# A helical minibinder for a DUF4364 family protein

A single arginine, accompanied by a phenylalanine and a tyrosine, marks this mostly helical site on a DUF4364 family protein. The binder has 76 residues.

Target sequence, possibly one domain of the protein: MFQSINELATNKLILLYLISKIKMPLSHAQITQFIMERAYMDYFSLQQYLTELIDANLIVSQQENHKTRYIIANKGITTLEYFINRIPENIRLEIDEYIKKNRQQLKKELEITAEYIPEKHSEYMVHCKVKENDITLMDLQLSVASKEQAKKICENWRRNAQNLYGSILSSLIQNPPDE

Starting binder: SNKELLISVIRALKEAVKMGFSDEEVIEEVKEVAKKYGIEEMDEEIEFLILVALLMPAKQAMKVLDEIEEEIDEEQ

Here is the predicted structure of the unmutated complex.
């Protein structure tokens, strides 16, 4: 019993690690392709584990144009941090290399924009957007009181939209940590 | 005594799952139980039990923790 449960737990941690490394919604097809190519687990187990991770609030799924995408939740990040060493080192390295090799292709599929417009009396409206394949993933509008703040927000968004999108989404989906 | 520790940890974990405790609350509850048995460092078995509680939906976690508890009791 302990051995089969330990294998199940390790496989769930593998999925958390994969989903966490990109800091953006990861599609069901991308996860499936990577997992099946490496034979980490069979297809039925993969589907079951993804459902169980959602039900345990470790990842969140979203539907866009009939496609399912996943992002790691705050609870998933915390759990992964505590137990990362239970994931075999060779598997962590394989995932890291996959992400490194494919990172630029994934970035090219994103459309990232940021601009600011002066409004009345020293106010600025900042508009930050990220789209994937013509689907708006996030569209933020912020009012700020200084041009310097507006410029900084736009520069940070352009440089780091993928991470910012993931962090914001994660924060909004999580139940508050009871404070 | 290790058997008693593990059973106490399992029971604390089941209560934490029922109450919907956060990850930090779950870990702290287990640390407090371990402290009562003179254990300051959590070993691999205790960490595995915590992992079961955190990785599984509440219903699944309860079932798995019950099964582990029964197995430990059968080793009398």
């Amino acid at each position: 019993m302990f051995q089969s449960i330990n294998e199940l737990a390790t496989n769930k941690l593998i999925l958390l690690y994969l989903i966490s490394k990109i800091k953006m919604p990861l599609s069901h097809a991308q996860i499936t392709q990577f997992i099946m190519e490496r034979a980490y687990m069979d297809y039925f187990s993969l589907q079951q584990y993804l459902t169980e991770l959602i039900d345990a609030n470790l990842i969140v799924s979203q539907q866009e144009n009939h496609k399912t995408r996943y992002i790691i939740a705050n609870k998933g990040i915390t759990t992964l941090e505590y137990f990362i060493n239970r994931i075999p080192e060779n598997i962590r390295l394989e995932i890291d290399e996959y992400i490194k090799k494919n990172r630029q292709q994934l970035k090219k599929e994103l459309e990232i924009t940021a601009e600011y417009i002066p409004e009345k009396h020293s106010e600025y409206m900042v508009h930050c957007k990220v789209k994937e394949n013509d689907i708006t993933l996030m569209d933020l509008q912020l009012s700020v009181a200084s041009k310097e703040q507006a410029k900084k927000i736009c520069e940070n968004w352009r440089r780091n939209a993928q991470n910012l999108y993931g962090s914001i989404l994660s924060s909004l989906i999580q139940n508050p940590p009871d404070e | 005594s290790n058997k008693e520790l593990l059973i106490s940890v399992i029971r604390a974990l089941k209560e934490a799952v029922k109450m919907g405790f956060s990850d930090e609350e779950v870990i702290e509850e287990v640390k407090e139980v371990a402290k009562k048995y003179g254990i300051e460092e959590m070993d691999e078995e205790i960490e595995f039990l915590i992992l079961v509680a955190l990785l599984m939906p509440a219903k699944q976690a309860m079932k798995v923790l019950d099964e582990i508890e029964e197995e430990i009791d059968e080793e009398q």

All structures and effects on binding are computational calls from a model of the interface, not measurements. Replacements are always in the binder, and each variant is built on and compared with the incumbent, the best design so far.

## Helix 3 and the target's Arg86

Variant 1 combines p.Glu24Ala, p.Glu44Ser and p.Phe48Leu, and predicted binding is greatly improved. Leu48 keeps the phenylalanine's contacts with the target's Ile5 and Asn6 and adds Arg86. Ser44 hydrogen-bonds to that arginine, as the glutamate's backbone did, while Ala24 gives up faint contacts with the target's Thr78 and Tyr82. The binder's unchanged Glu47 gains a salt bridge to Arg86 and packing against the target's Phe83. A better fit around the arginine may explain the gain, though no replacement is isolated. All three carry forward.

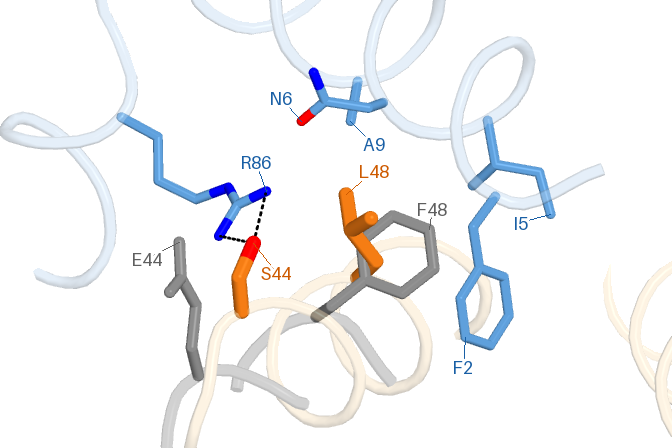
Replacements p.Phe48Leu and p.Glu44Ser near the target's Ile5, Asn6 and Arg86, with old side chains gray, new ones orange and target residues blue. The close-ups each come from a single predicted structure, whose polar contacts are dashed; the description keeps to bonds found in a majority of the models.

## The flanks of the interface

Variant 2, with p.Leu6Val, p.Ile27Lys and p.Leu54Gly, underperforms badly in silico. Leu54 rests on the target's Thr79, whereas glycine only grazes its Leu58 and Lys75. Val6 nearly loses the target's Phe2, although Lys27 still lies against its Tyr82. Removing nonpolar bulk probably loosens the fit.

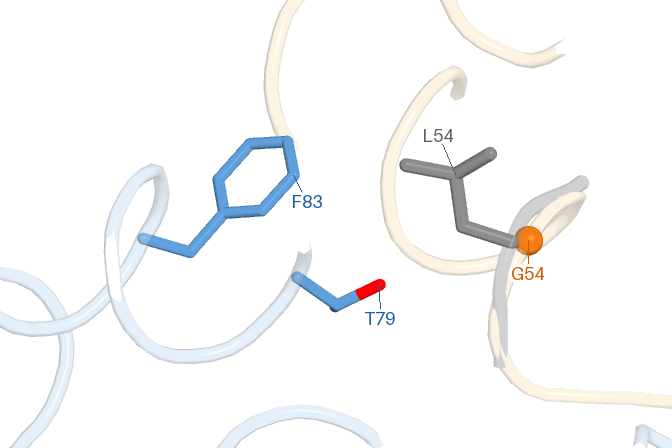
The p.Leu54Gly replacement beside the target's Thr79 and Phe83.

Variant 3 brings p.Ile50Tyr, p.Gln60Asn and p.Ile68Trp, and the modelled interaction gets much weaker. The larger aromatics find no new partners: Tyr50 stays on the target's Phe83, and Trp68 on its Met1, Phe2 and Ile5. The shorter Asn60 loses a hydrogen bond to the target's Glu52, and the binder's Asp23 loses one to the target's Thr79. Crowding could contribute alongside these losses.

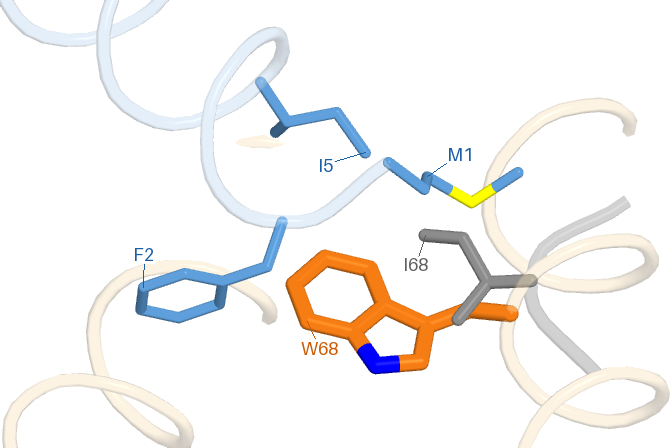
The p.Ile68Trp replacement with the target's Met1, Phe2 and Ile5.

## Around the target's Tyr82, Arg86 and Phe2

Variant 4 pairs p.Ile27Leu with p.Ser44Asp and is predicted to stabilize the complex. Asp44 turns serine's hydrogen bond with the target's Arg86 into a salt bridge, placing a second carboxylate by its positive charge. Leu27 keeps isoleucine's contact with the target's Tyr82. The binder's Asp23 now also meets that ring and hydrogen-bonds to the backbone of the target's Thr79. Either replacement could be responsible, and this variant becomes the incumbent.

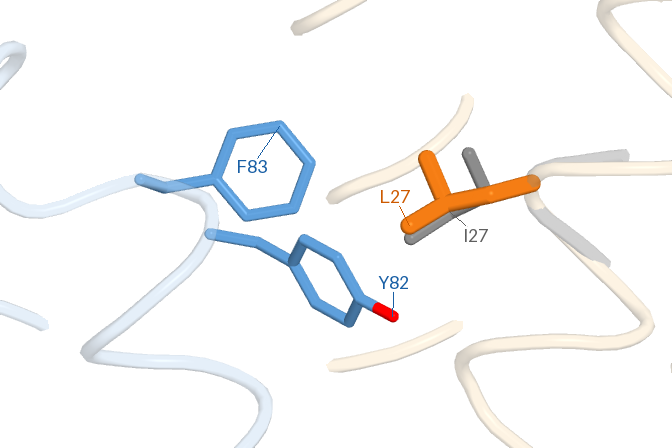
The p.Ile27Leu replacement near the target's Tyr82 and Phe83.

With p.Glu47Gln and p.Leu48Ile, variant 5 leaves predicted binding essentially unchanged. Gln47 trades the salt bridge to the target's Arg86 for a hydrogen bond and packing, while staying on its Phe83. Ile48 loses the arginine but retains the target's Phe2, Ile5 and Asn6. These similarly sized side chains seem adequate substitutes, but neither is kept.

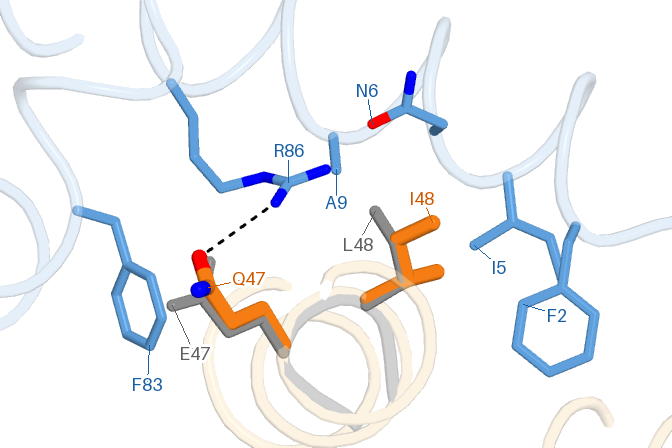
Replacements p.Leu48Ile and p.Glu47Gln among the target's Phe2, Ile5, Asn6, Phe83 and Arg86.

Variant 6 carries p.Lys31Arg and p.Glu45Lys and performs about as well as the incumbent in silico. Binder position 31 has no lasting target contact with either residue. Lys45 lies against the target's Phe2 just as glutamate does, suggesting that this contact relies on the side chain's carbon atoms more than its charge. The incumbent stays.

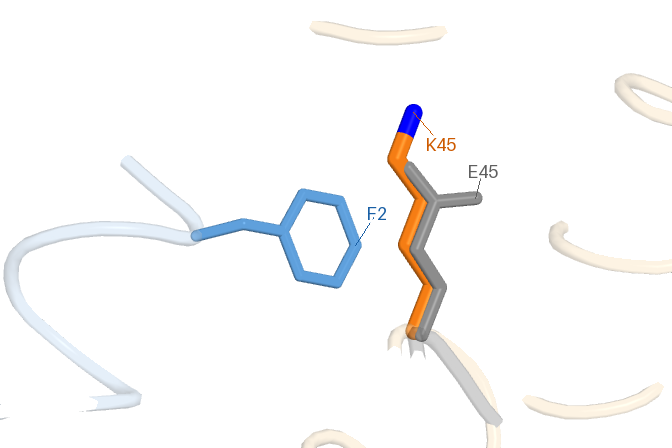
The p.Glu45Lys replacement next to the target's Phe2.

## The middle of helix 3

Variant 7 introduces p.Asp44Glu and p.Leu51Glu, which are predicted to destabilize the complex severely. The model cannot place the binder with confidence, so the new contacts are unknown. In the incumbent, Asp44 pairs with the target's Arg86, and Leu51 sits among its Ala9, Leu13, Phe83 and Arg86. Position 44 keeps its charge, making a carboxylate in leucine's largely nonpolar pocket the likelier problem.

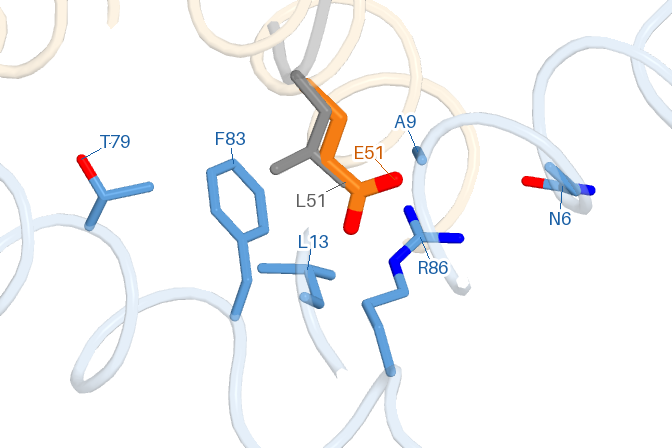
Position 51, site of p.Leu51Glu, with the target's Ala9, Leu13, Phe83 and Arg86.

In variant 8, p.Leu51Asp and p.Gln60Met sharply reduce predicted binding. Again no reliable arrangement emerges. Aspartate would be costly to strip of water in the same pocket, and methionine cannot reproduce Gln60's hydrogen bond to the target's Glu52. Both could matter.

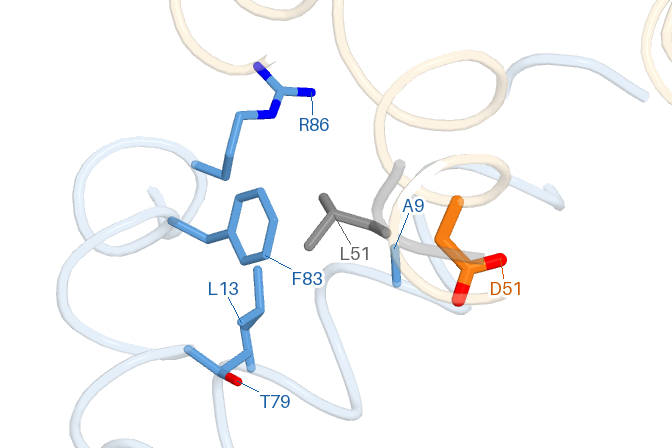
Position 51, site of p.Leu51Asp, with the target's Ala9, Leu13, Thr79 and Phe83.

## Helix 2 and the loop after helix 3

Variant 9 makes p.Leu27Ala and p.Pro57Lys, and the modelled interaction weakens greatly. Ala27 no longer reaches the target's Tyr82, and the binder's Asp23 loses both hydrogen bonds to the target's Thr79. Pro57 touches the target's Glu52 and Asp55, but lysine keeps only Asp55 and forms no salt bridge despite its complementary charge. Losing proline's rigidity may add to the cost.

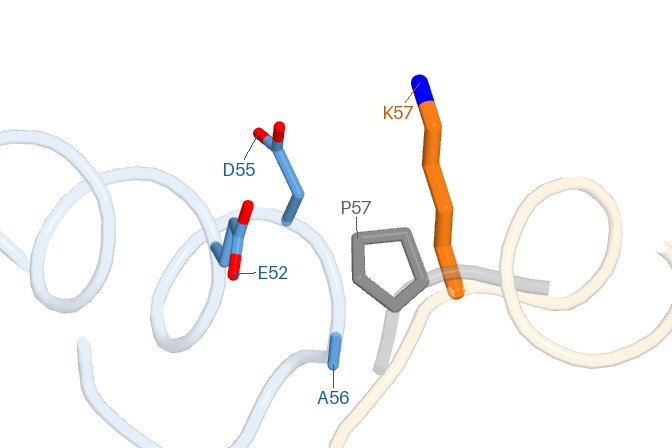
The p.Pro57Lys replacement facing the target's Glu52, Asp55 and Ala56.

## Along helix 3 and its neighbors

Variant 10, carrying p.Leu51Ala and p.Glu71Asp, underperforms in silico. Of leucine's four target partners, alanine retains only Phe83, and the shorter Asp71 hardly reaches the target's Met1. The decline is milder than with the acidic residues at position 51, perhaps because alanine underfills the pocket without burying a charge.

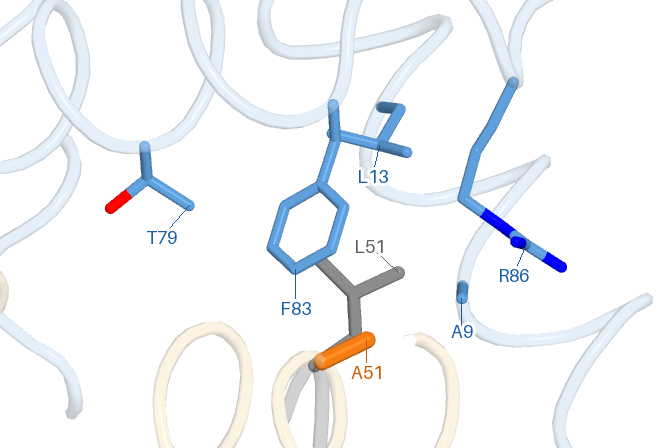
The p.Leu51Ala replacement amid the target's Ala9, Leu13, Phe83 and Arg86.

Variant 11 joins p.Glu47Lys to p.Leu48Gly, and predicted binding is heavily reduced. Lys47 still touches the target's Phe83 and Arg86, but brings a positive charge where a salt bridge was. Gly48 loses the target's Phe2 and only brushes its Ile5, Asn6 and Arg86. Unlike the substitutes in variant 5, these sacrifice both polar pairing and bulk, and glycine may also loosen the helix.

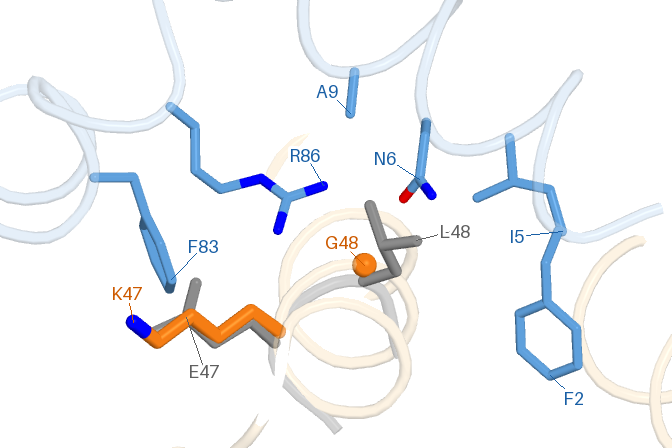
Replacements p.Leu48Gly and p.Glu47Lys by the target's Phe2, Ile5, Asn6, Phe83 and Arg86.

The replacements in variant 12, p.Asp23Leu, p.Leu55Tyr and p.Met56Lys, are predicted to destabilize the complex strongly. No dependable binding geometry results. Leucine cannot make Asp23's side-chain hydrogen bonds to the target's Thr79. Tyrosine may be too large for Leu55's place against the target's Ala9, Lys12 and Leu13, and lysine puts a charge where Met56 meets the target's Leu8.

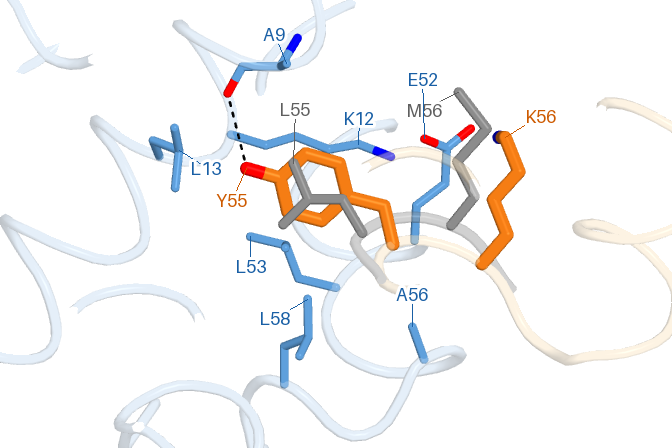
The sites of p.Leu55Tyr and p.Met56Lys with the target's Ala9, Lys12, Leu13 and Leu58.

Variant 13 contains p.Glu45Thr, p.Glu47Leu and p.Leu51Asn and falls far behind in silico. The binder's position is too uncertain to read contacts from. Leu47 cannot form glutamate's salt bridge to the target's Arg86, Asn51 brings a polar amide to the nonpolar pocket, and Thr45 shortens a side chain that lay on the target's Phe2. Their shares cannot be separated.

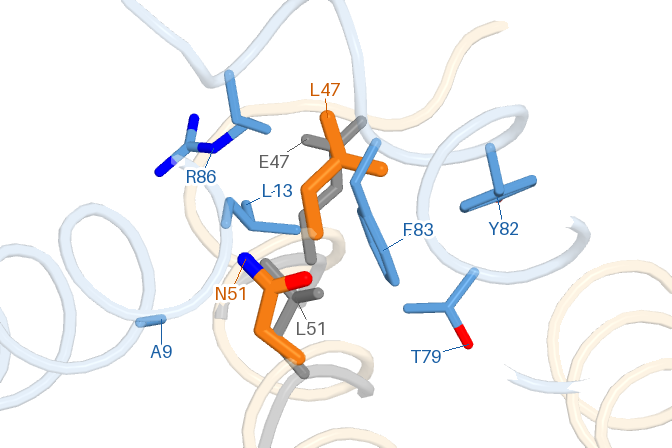
The sites of p.Leu51Asn and p.Glu47Leu with the target's Ala9, Leu13, Phe83 and Arg86.

For variant 14, with p.Ala24Arg, p.Leu54Asn and p.Gln60Met, the modelled interaction is far weaker. Leu54 packs against the target's Thr79 and Phe83, which asparagine only skims. Met60 touches the target's Glu52 without the hydrogen bond, and Arg24, like alanine, scarcely meets its Tyr82. As in variant 2, lost packing at position 54 is a plausible contributor.

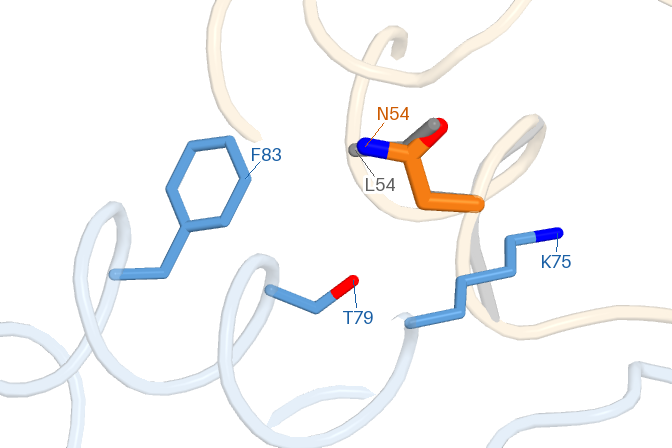
The p.Leu54Asn replacement near the target's Lys75, Thr79 and Phe83.

Variant 15 has p.Glu45Asp and p.Leu51Lys, and predicted binding drops steeply. Asp45 preserves the contact with the target's Phe2. Lys51 keeps three of leucine's partners and hydrogen-bonds to the target's Asn6, but loses its Leu13 and puts a positive charge close to its Arg86. Repulsion and poorer nonpolar packing probably outweigh the new bond.

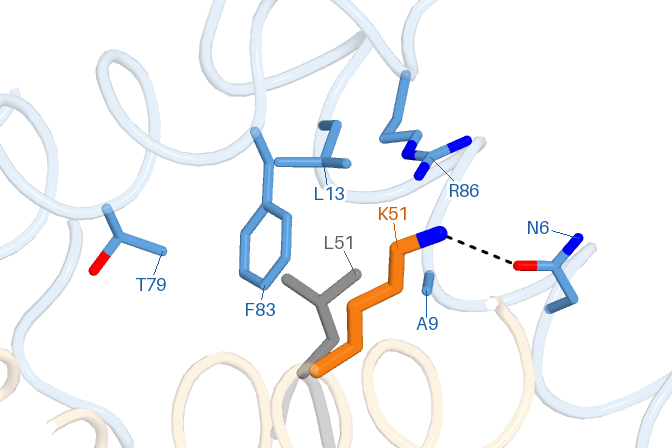
The p.Leu51Lys replacement among the target's Asn6, Ala9, Leu13, Phe83 and Arg86.

Variant 16 couples p.Leu51Lys with p.Leu54Ser and is predicted to destabilize the complex greatly. The model finds no trustworthy placement. Both leucines contact the target's Phe83 in the incumbent, so a charged residue and a small polar one would likely break up this shared hydrophobic patch.

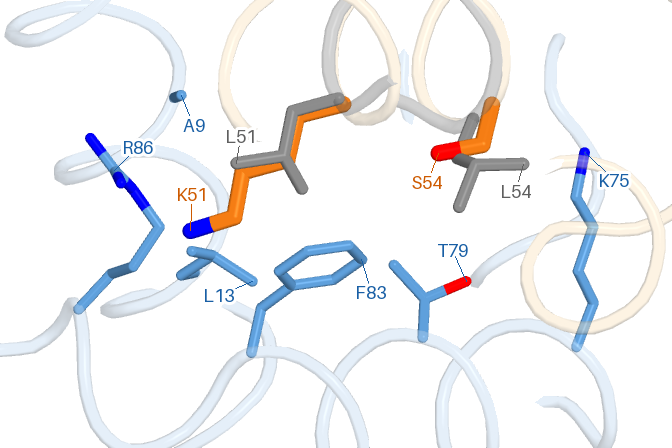
Replacements p.Leu51Lys and p.Leu54Ser, overlaid on the incumbent's pose, with the target's Ala9, Leu13, Thr79, Phe83 and Arg86.

## What the target wants

The best design is variant 4, which differs from the start by p.Glu24Ala, p.Ile27Leu, p.Glu44Asp and p.Phe48Leu. It far outperforms the start in silico, and its interface is predicted with confidence.

Final binder: SNKELLISVIRALKEAVKMGFSDAEVLEEVKEVAKKYGIEEMDDEIELLILVALLMPAKQAMKVLDEIEEEIDEEQ

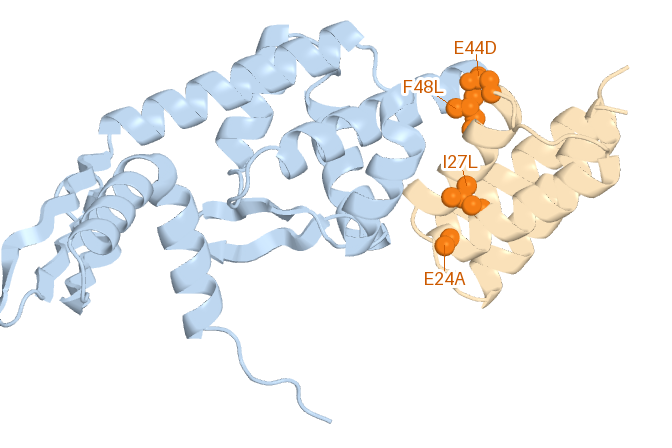
The whole final complex, with the target pale blue, the binder pale orange and side chains that differ from the start as orange spheres.

The predictions favor an aliphatic face on binder helix 3. Leu51 sits at its center, against the target's Ala9, Leu13 and Phe83, with Leu54 and Leu55 alongside and leucine or isoleucine at 48 covering the target's Phe2, Ile5 and Asn6. The target's Arg86 is best served by aspartate at binder position 44 and glutamate, or possibly glutamine, at 47.

On the flanks, the favored binder keeps Asp23 hydrogen-bonded to the target's Thr79, Leu27 on its Tyr82, and Pro57 and Gln60 by its Glu52. Binder positions 31 and 45 appear permissive. Since replacements always come in groups, these individual preferences are inferences. The predictions argue against charged, polar or small residues at 51, glycine at 48, small or polar residues at 54, positive charge beside the target's arginine, and larger aromatics in place of the binder's aliphatic contacts.